# Fitting a nanobody to a leucine-rich repeat surface

A surface that mixes oily and polar side chains poses a chemical problem: a binder must cover the hydrophobic groups without stripping water from polar ones and leaving them unpaired. The target here, a leucine-rich repeat-containing N-terminal plant-type domain-containing protein from Saliceae, offered such a surface. Its strands and adjoining loops placed leucines and phenylalanines among asparagines, a histidine and acidic residues.

All structures below, and every gain, loss or tie, were computational estimates rather than measurements.

Target sequence: MSSWNDSIHFCNWVGVSCSLSNGRVVTLNLESQNLVGSIPPSIGNLTYLTGINLLNNSFHGELPEELGRLSRLQHFNVTFNFFGGRIPTNITHCTELTVLSVGGNKLPGEIPHQISSLTKLVFLNLGDFDSS

Starting nanobody: QVQLVESGGGLVQAGGSLRLSCTASGRTDDPSFYAWFRQAPGKEREFLATVAWSNGRTYYMDSVKGRFTISRDKGKNTVYLQMDSLKPEDTAVYYCTALRFRGGPKIYWGQGTQVTVSS

Folding the sequences together gives this model.
């Protein structure tokens, strides 16, 4: 009961979806929840993540390099937050990415030139902070 | 499956205006946002603007800011791109896209609509 409930507890949180086959977190959908905070480096431990959607919140801080551990990640959308710093170069390790959308943040506009290695990208919004 | 149908493209003289529409049909849950892209001959597909579906918040690339306006009408399940002060350099196929996240992340693209701006 307690160990099973602990596993189901995460999967029952608003915005968290888990795989039915292995119980691991596969998507994080927290769009428009009036959230304030940062993305912790421990995000990189959720290696079954295929999608992260934090659209339209008040997140701040830097995008952690540990995002690069998410080798299954297909969708990363943090548009309309207050993230700063640079886009981490390790994001190019997420070779399954099809959506990378970071516009509408406080990023300095520096684009890792390695982004061109992400050949599956079909939706790319890197933004520029002088336009937001 | 969701289908996005663009309309409103065509031939226009430089300095003119066009309004593109993109209507979602089929099984549609509300998307996270819509965006417009364009692709000129021989060039990569270029992101132009996005609108968040829930609250209408917009973001524009510098190349179109001040000339193009993205908007949405939730009642008609439609997103628009108002294009003013058109230049020959705006000649391209314009694509509507929707990002839906609920039920797993999915990207939907329209067939594209041609915009040709003559000098």
């Amino acid at each position: 009961m307690s160990s099973w409930n602990d596993s189901i507890h995460f999967c029952n949180w608003v915005g968290v979806s888990c795989s039915l086959s292995n119980g691991r977190v596969v998507t994080l959908n927290l769009e428009s929840q009036n959230l304030v905070g940062s993305i912790p480096p421990s995000i990189g431990n959720l290696t079954y993540l295929t999608g992260i959607n934090l659209l339209n919140n008040s997140f701040h801080g830097e995008l952690p390099e540990e995002l690069g551990r998410l080798s299954r990640l297909q969708h990363f959308n943090v548009t309309f937050n207050f993230f700063g710093g640079r886009i981490p170069t390790n994001i190019t390790h997420c070779t399954e990415l099809t959506v990378l959308s970071v516009g509408g943040n406080k990023l300095p506009g520096e684009i890792p030139h390695q982004i061109s290695s992400l050949t599956k990208l079909v939706f790319l919004n890197l933004g520029d902070f002088d336009s937001s | 499956q969701v289908q996005l149908v663009e309309s409103g493209g065509g031939l226009v003289q430089a300095g003119g205006s066009l309004r593109l529409s993109c209507t979602a049909s089929g099984r549609t849950d509300d998307p996270s946002f819509y965006a417009w892209f364009r692709q000129a001959p021989g060039k990569e597909r270029e992101f132009l603007a996005t609108v968040a579906w829930s609250n209408g918040r917009t973001y524009y690339m510098d190349s179109v800011k001040g000339r193009f306006t993205i908007s949405r009408d939730k009642g008609k399940n439609t997103v628009y791109l108002q294009m003013d002060s058109l230049k020959p350099e705006d000649t391209a196929v314009y694509y509507c896209t929707a990002l839906r996240f609920r039920g797993g992340p999915k990207i939907y693209w329209g067939q594209g609509t041609q915009v040709t701006v003559s000098s």

Residues are numbered sequentially along each chain, not by an antibody scheme. Each design was made from and compared with the reference, the best design up to that point. Mutations were always in the nanobody.

## 1. Isoleucine 107 to valine

Ile107, in CDR3, only grazed the target's Val99 and Val122. With valine in its place, the design ranked about the same, and the reference was unchanged. The shorter side chain rested against target Val122, so trimming this peripheral residue apparently cost little.

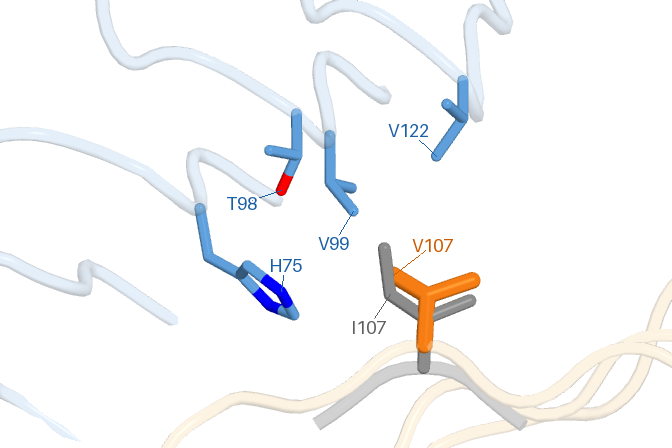
Isoleucine 107 to valine near target His75, Thr98, Val99 and Val122, with the old side chain gray, the new one orange and target residues blue. Here and below, any dashes link polar atoms that lie close in one sampled model; a bond that most other predictions lack is treated as absent in the text.

## 2. Serine 32 to isoleucine

In CDR1, Ser32 formed hydrogen bonds with the target's Glu31 and Asn53. Isoleucine made the nanobody far less likely to bind, by the model, and was discarded. No reliable binding arrangement emerged. A branched hydrocarbon cannot replace a hydroxyl's hydrogen bonds, and it may also have crowded these polar neighbors.

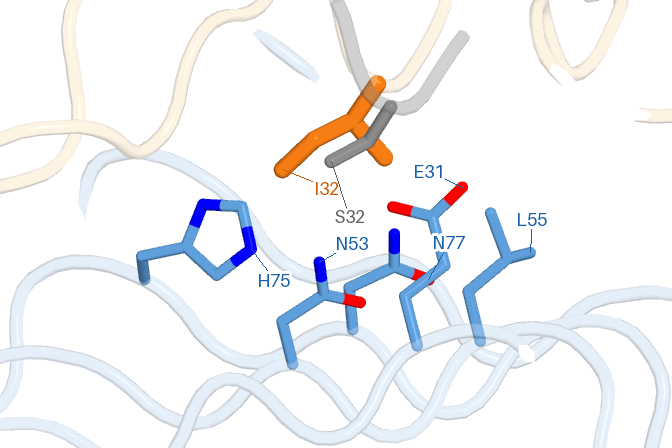
Serine 32 to isoleucine, with target Glu31, Asn53, Leu55, His75 and Asn77.

## 3. Phenylalanine 101 to methionine

The ring of Phe101, in CDR3, lay across a broad target patch: Thr27, Leu28, Asn29, Gly51, Ile52, Asn53 and His75. The methionine version ranked worse and was dropped. Its placement on the target was uncertain. Methionine is hydrophobic too, but a thin, flexible chain probably covers this patch less well than a flat ring.

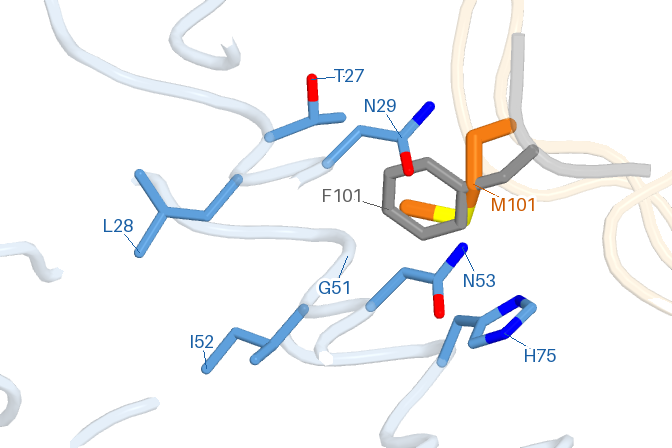
Phenylalanine 101 to methionine, with target Thr27, Leu28, Asn29, Gly51, Ile52, Asn53 and His75.

## 4. Serine 32 to phenylalanine

Here an aromatic ring replaced the hydroxyl that bonded to target Glu31 and Asn53. The design ranked far worse and was set aside. As with isoleucine, the model found no convincing complex, which suggested that bulky nonpolar groups suit this polar spot poorly.

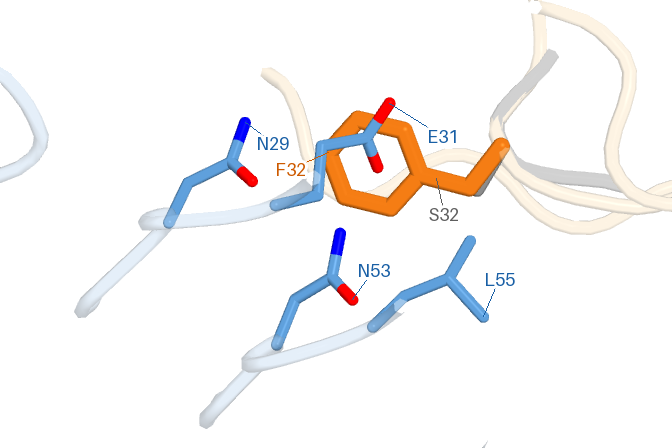
Serine 32 to phenylalanine, overlaid on the reference's pose, with target Asn29, Glu31, Asn53 and Leu55.

## 5. Isoleucine 107 to threonine

Threonine kept the branched shape of Ile107 but brought a hydroxyl to its faint contact with target Val99 and Val122. The ranking hardly moved, so isoleucine stayed. Thr107 merely brushed target Val99. Together with the valine result, this implied that the position contributed little at this stage.

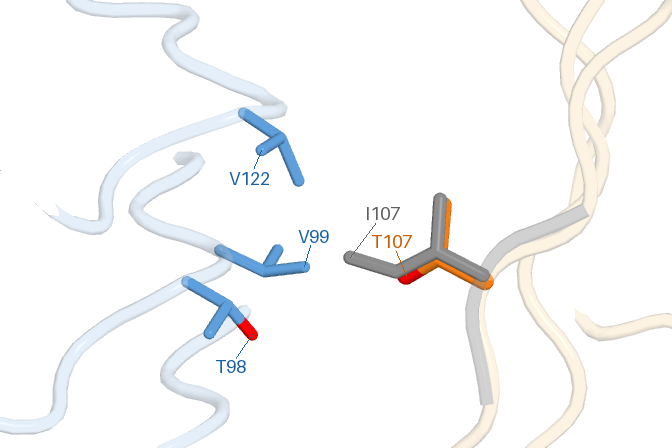
Isoleucine 107 to threonine, with target Thr98, Val99 and Val122.

## 6. Threonine 58 to phenylalanine and leucine 99 to valine

Thr58, in CDR2, just reached the target's Phe80, while Leu99, in CDR3, sat against target His75, Val99 and Phe123. By the model, the double mutant was far less likely to bind, and neither change was kept. It could not be placed with confidence. Shortening Leu99 may have opened a gap, or the new ring may have disturbed CDR2; the two effects could not be separated.

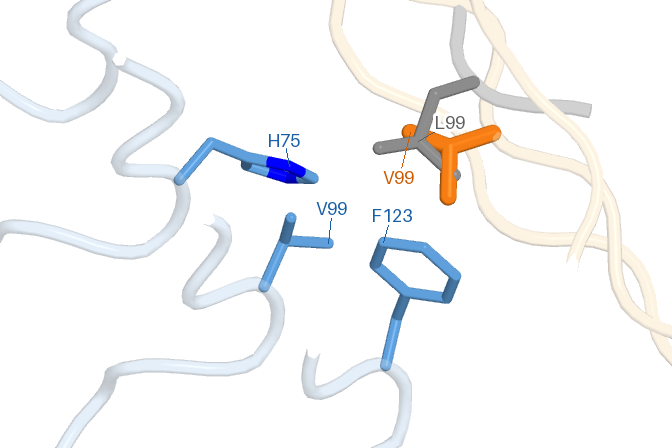
Leucine 99 to valine, one of the paired mutations, with target His75, Val99 and Phe123.

## 7. Phenylalanine 33 to tyrosine

Phe33, in CDR1, contacted the target's Leu55, Asn77 and Phe123. Tyrosine came out about level with the reference and was not adopted. It preserved those contacts and added a hydrogen bond to target Ser101. That bond may only have repaid the cost of taking the hydroxyl out of water.

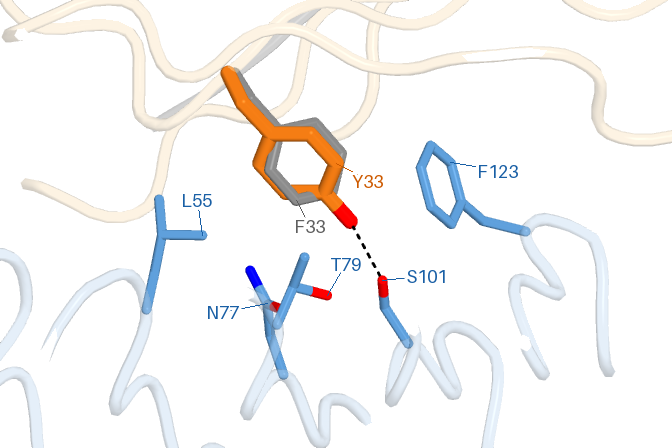
Phenylalanine 33 to tyrosine, with target Leu55, Asn77, Thr79, Ser101 and Phe123.

## 8. Arginine 57 to leucine and phenylalanine 101 to asparagine

Arg57, in CDR2, leaned on target Phe80, and Phe101 covered the patch around target Asn29, Asn53 and His75. Changing both gave a design that ranked far worse and went no further. There was no dependable pose to inspect. Losing the ring was a plausible cause, given the methionine result, but the arginine mutation could have contributed too.

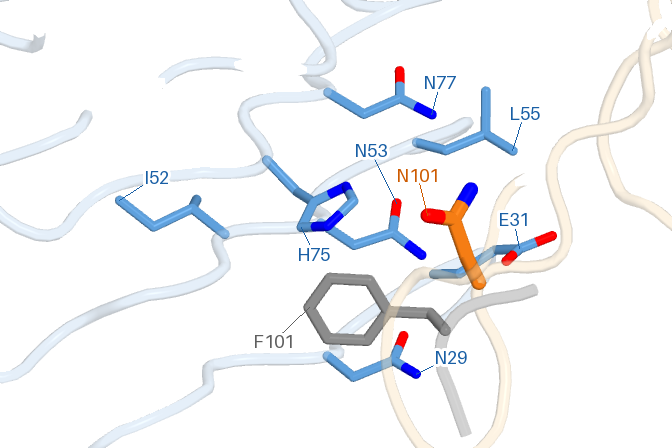
Phenylalanine 101 to asparagine, one of the paired mutations, with target Asn29, Glu31, Ile52, Asn53, Leu55, His75 and Asn77.

## 9. Alanine 52 to leucine and lysine 106 to alanine

Ala52, in CDR2, scarcely reached target Phe80, and Lys106, in CDR3, had no consistent partner on the target. Together, the mutations made the nanobody far more likely to bind, by the model, and this design became the reference.

Leu52 extended to target Leu55, Asn56 and Phe80, whereas Ala106 only skimmed His75. Elsewhere, the nanobody's Pro105 gained contact with target Thr27, and its Ser32 lost the hydrogen bond to target Asn53. Filling space beside exposed hydrophobic side chains was an attractive explanation, although neither mutation was tested alone.

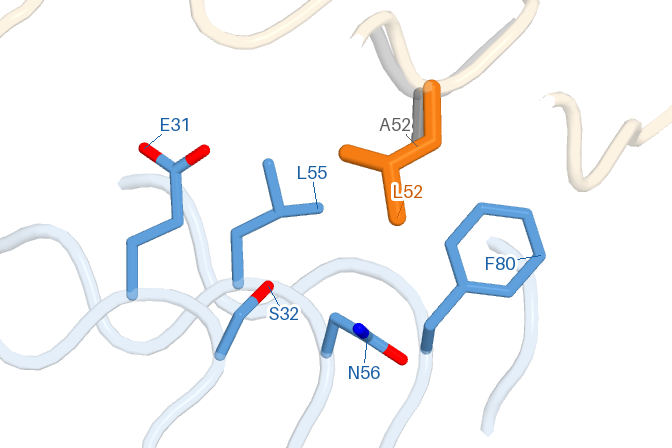
Alanine 52 to leucine, one of the paired mutations, with target Glu31, Ser32, Leu55, Asn56 and Phe80.

## 10. Phenylalanine 101 to leucine

In the new reference, Phe101 still spanned the target's strands from Thr27 to His75. Leucine ranked far worse, so the ring was retained. Leu101 reached only target Asn53 and His75. Nearby, the nanobody's Arg102 gained target Asn29 and Ile107 traded target Phe123 for Val99, while Pro105 lost target Thr27. The loop seemed to have resettled around a side chain that could not cover the patch.

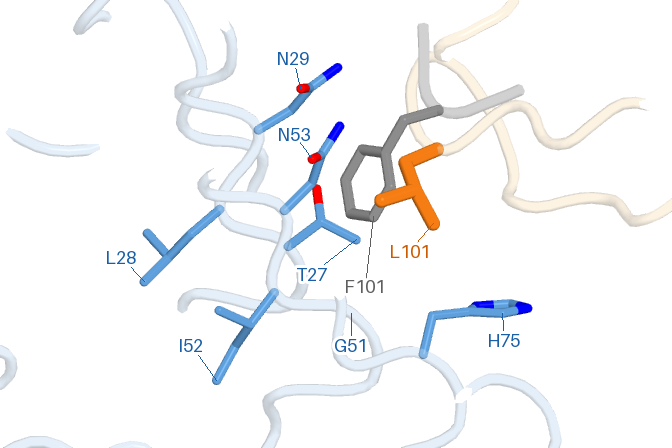
Phenylalanine 101 to leucine, with target Thr27, Leu28, Asn29, Gly51, Ile52, Asn53 and His75.

## 11. Phenylalanine 101 to arginine

Arginine put a long, charged side chain where the ring had covered the same target patch. The model judged this design far less likely to bind, and it was rejected. No trustworthy arrangement was found. Across the replacements tried here, the likeliest common problem was the loss of a broad, rigid aromatic face.

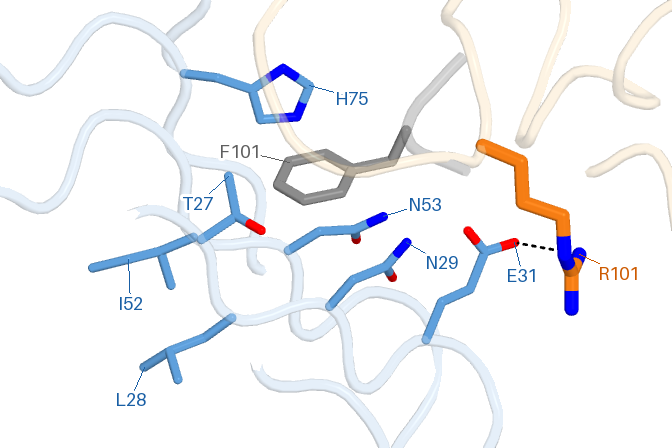
Phenylalanine 101 to arginine, with target Thr27, Leu28, Asn29, Glu31, Ile52, Asn53 and His75.

## 12. Leucine 52 to isoleucine and alanine 106 to lysine

Leu52 nestled against target Leu55, Asn56 and Phe80, and Ala106 lightly touched target His75. Switching to isoleucine and restoring the lysine ranked worse, leaving Leu52 and Ala106 in place. Both new residues met the same partners as before, so the contacts did not explain the decline. Isoleucine's different branching, the returning charge, or both could have been responsible.

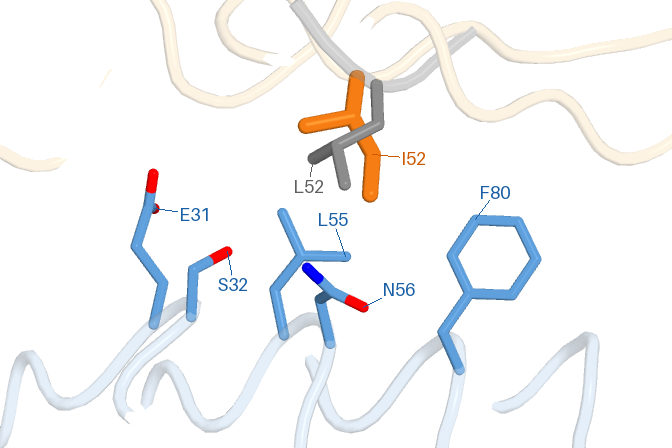
Leucine 52 to isoleucine, one of the paired mutations, with target Glu31, Ser32, Leu55, Asn56 and Phe80.

## 13. Tyrosine 59 to serine

Tyr59, in CDR2, lay against target Phe80, Gly103, Gly104 and Gly127 and hydrogen-bonded to the backbone of Asp128. Serine ranked better and was carried into the next reference.

Ser59 kept only the Phe80 contact, but its neighbors shifted. The nanobody's Tyr60 formed a backbone-to-backbone hydrogen bond with target Asp128, while Asp62 lost a backbone hydrogen bond involving that residue. Met61 moved from target Gly127 and Asp128 to Leu126, and farther away Ile107 gained target Val99. Removing the ring may have let the target loop sit more comfortably against the nanobody.

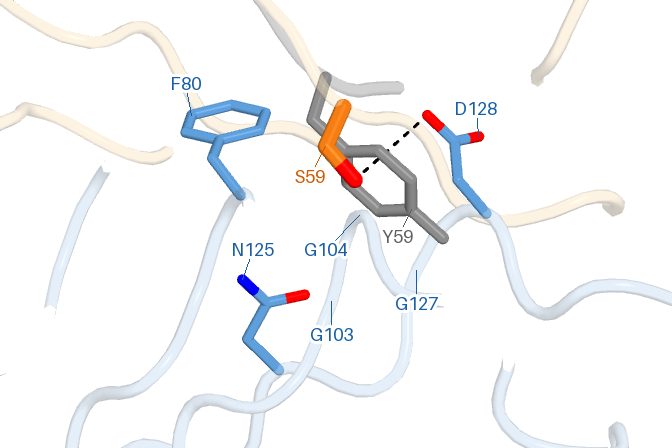
Tyrosine 59 to serine, with target Phe80, Gly103, Gly104, Asn125, Gly127 and Asp128.

## 14. Arginine 102 to serine

Arg102, in CDR3, made only glancing contact with target Asn29. Serine made no appreciable difference to the ranking, and the reference stood. The contact remained just as light, suggesting that neither length nor charge mattered much here.

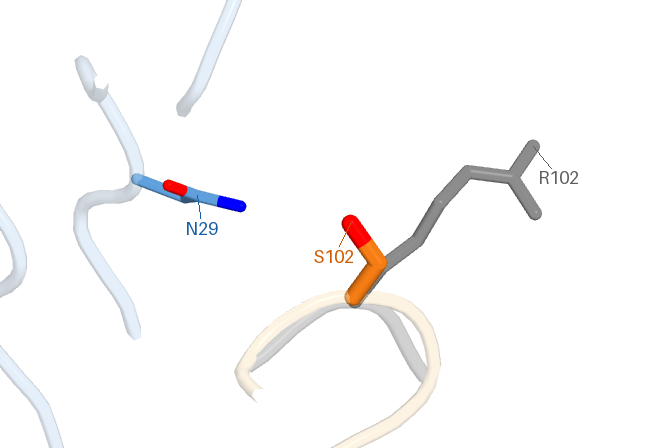
Arginine 102 to serine, with target Asn29.

## 15. Phenylalanine 33 to glutamate

In this reference, Phe33 touched target Leu55, Asn77, Thr79 and Phe123. With glutamate, the nanobody was more likely to bind, by the model, and the mutation was kept.

Glu33 stayed against Leu55 and hydrogen-bonded to Asn77, giving up the other contacts. The nanobody's Leu99 regained target His75, while Trp109 lost target Val122. A flexible side chain that paired with the asparagine may have suited this partly polar spot better than a ring. Tyrosine's earlier tie, in a different background, cautioned against crediting a hydrogen bond alone.

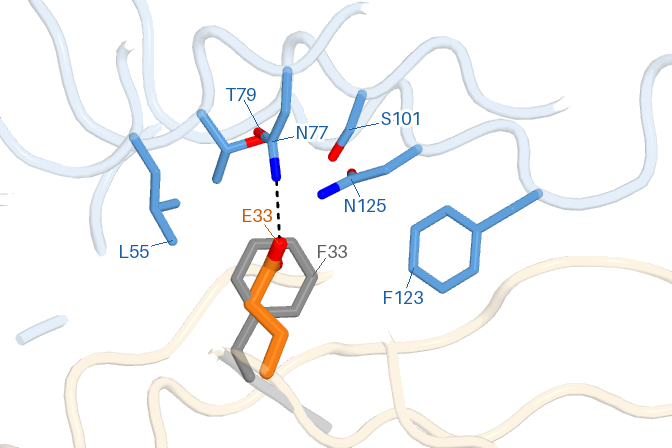
Phenylalanine 33 to glutamate, with target Leu55, Asn77, Thr79, Ser101, Phe123 and Asn125.

## What this target wants from a binder

Design 15 was the best overall. Carrying Glu33, Leu52, Ser59 and Ala106, it ranked far better than the starting nanobody and had a confidently predicted interface.

Final nanobody: QVQLVESGGGLVQAGGSLRLSCTASGRTDDPSEYAWFRQAPGKEREFLATVLWSNGRTSYMDSVKGRFTISRDKGKNTVYLQMDSLKPEDTAVYYCTALRFRGGPAIYWGQGTQVTVSS

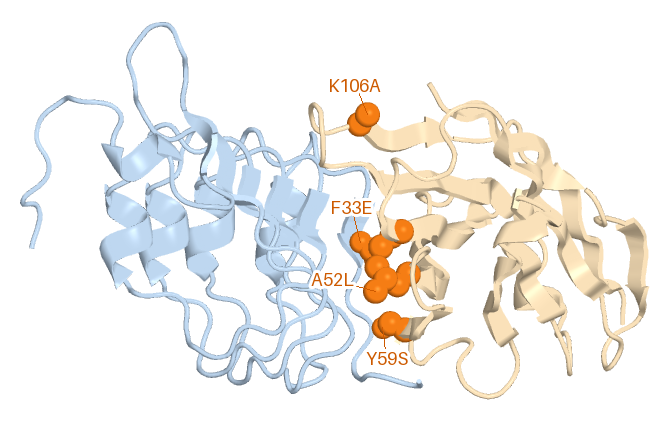
The final complex, with the target pale blue, the nanobody pale orange and side chains that differ from the start as orange spheres.

The predictions favored an aromatic anchor at nanobody position 101, where phenylalanine covered the strands around target Asn29, Asn53 and His75, and a small polar serine at 32, bonded to target Glu31. They also favored leucine at 52 against target Leu55 and Phe80, though only tested together with alanine at 106. Target Phe123 was surrounded by the nanobody's Ala35, Phe37, Leu99 and Ile107, so hydrophobic side chains there appeared worth preserving, even though 107 tolerated valine and threonine.

Elsewhere, smaller polar residues were preferred to rings: glutamate at 33, pairing with target Asn77, and serine at 59, which in the final model bonded to the backbone of target Gly104. The nanobody's Arg57 lay on target Phe80 and bonded to Asn56, but was never changed alone. Its Asp62 remained near the like-charged target Asp128, a possible liability that went untested.

The predictions argued most clearly against bulky hydrophobic groups at 32 and against giving up the ring at 101. They offered little reward for adjusting the lightly engaged positions 102 and 107, and they did not consistently favor more contacts: what seemed to count was a side chain whose shape and polarity matched the target surface beneath it.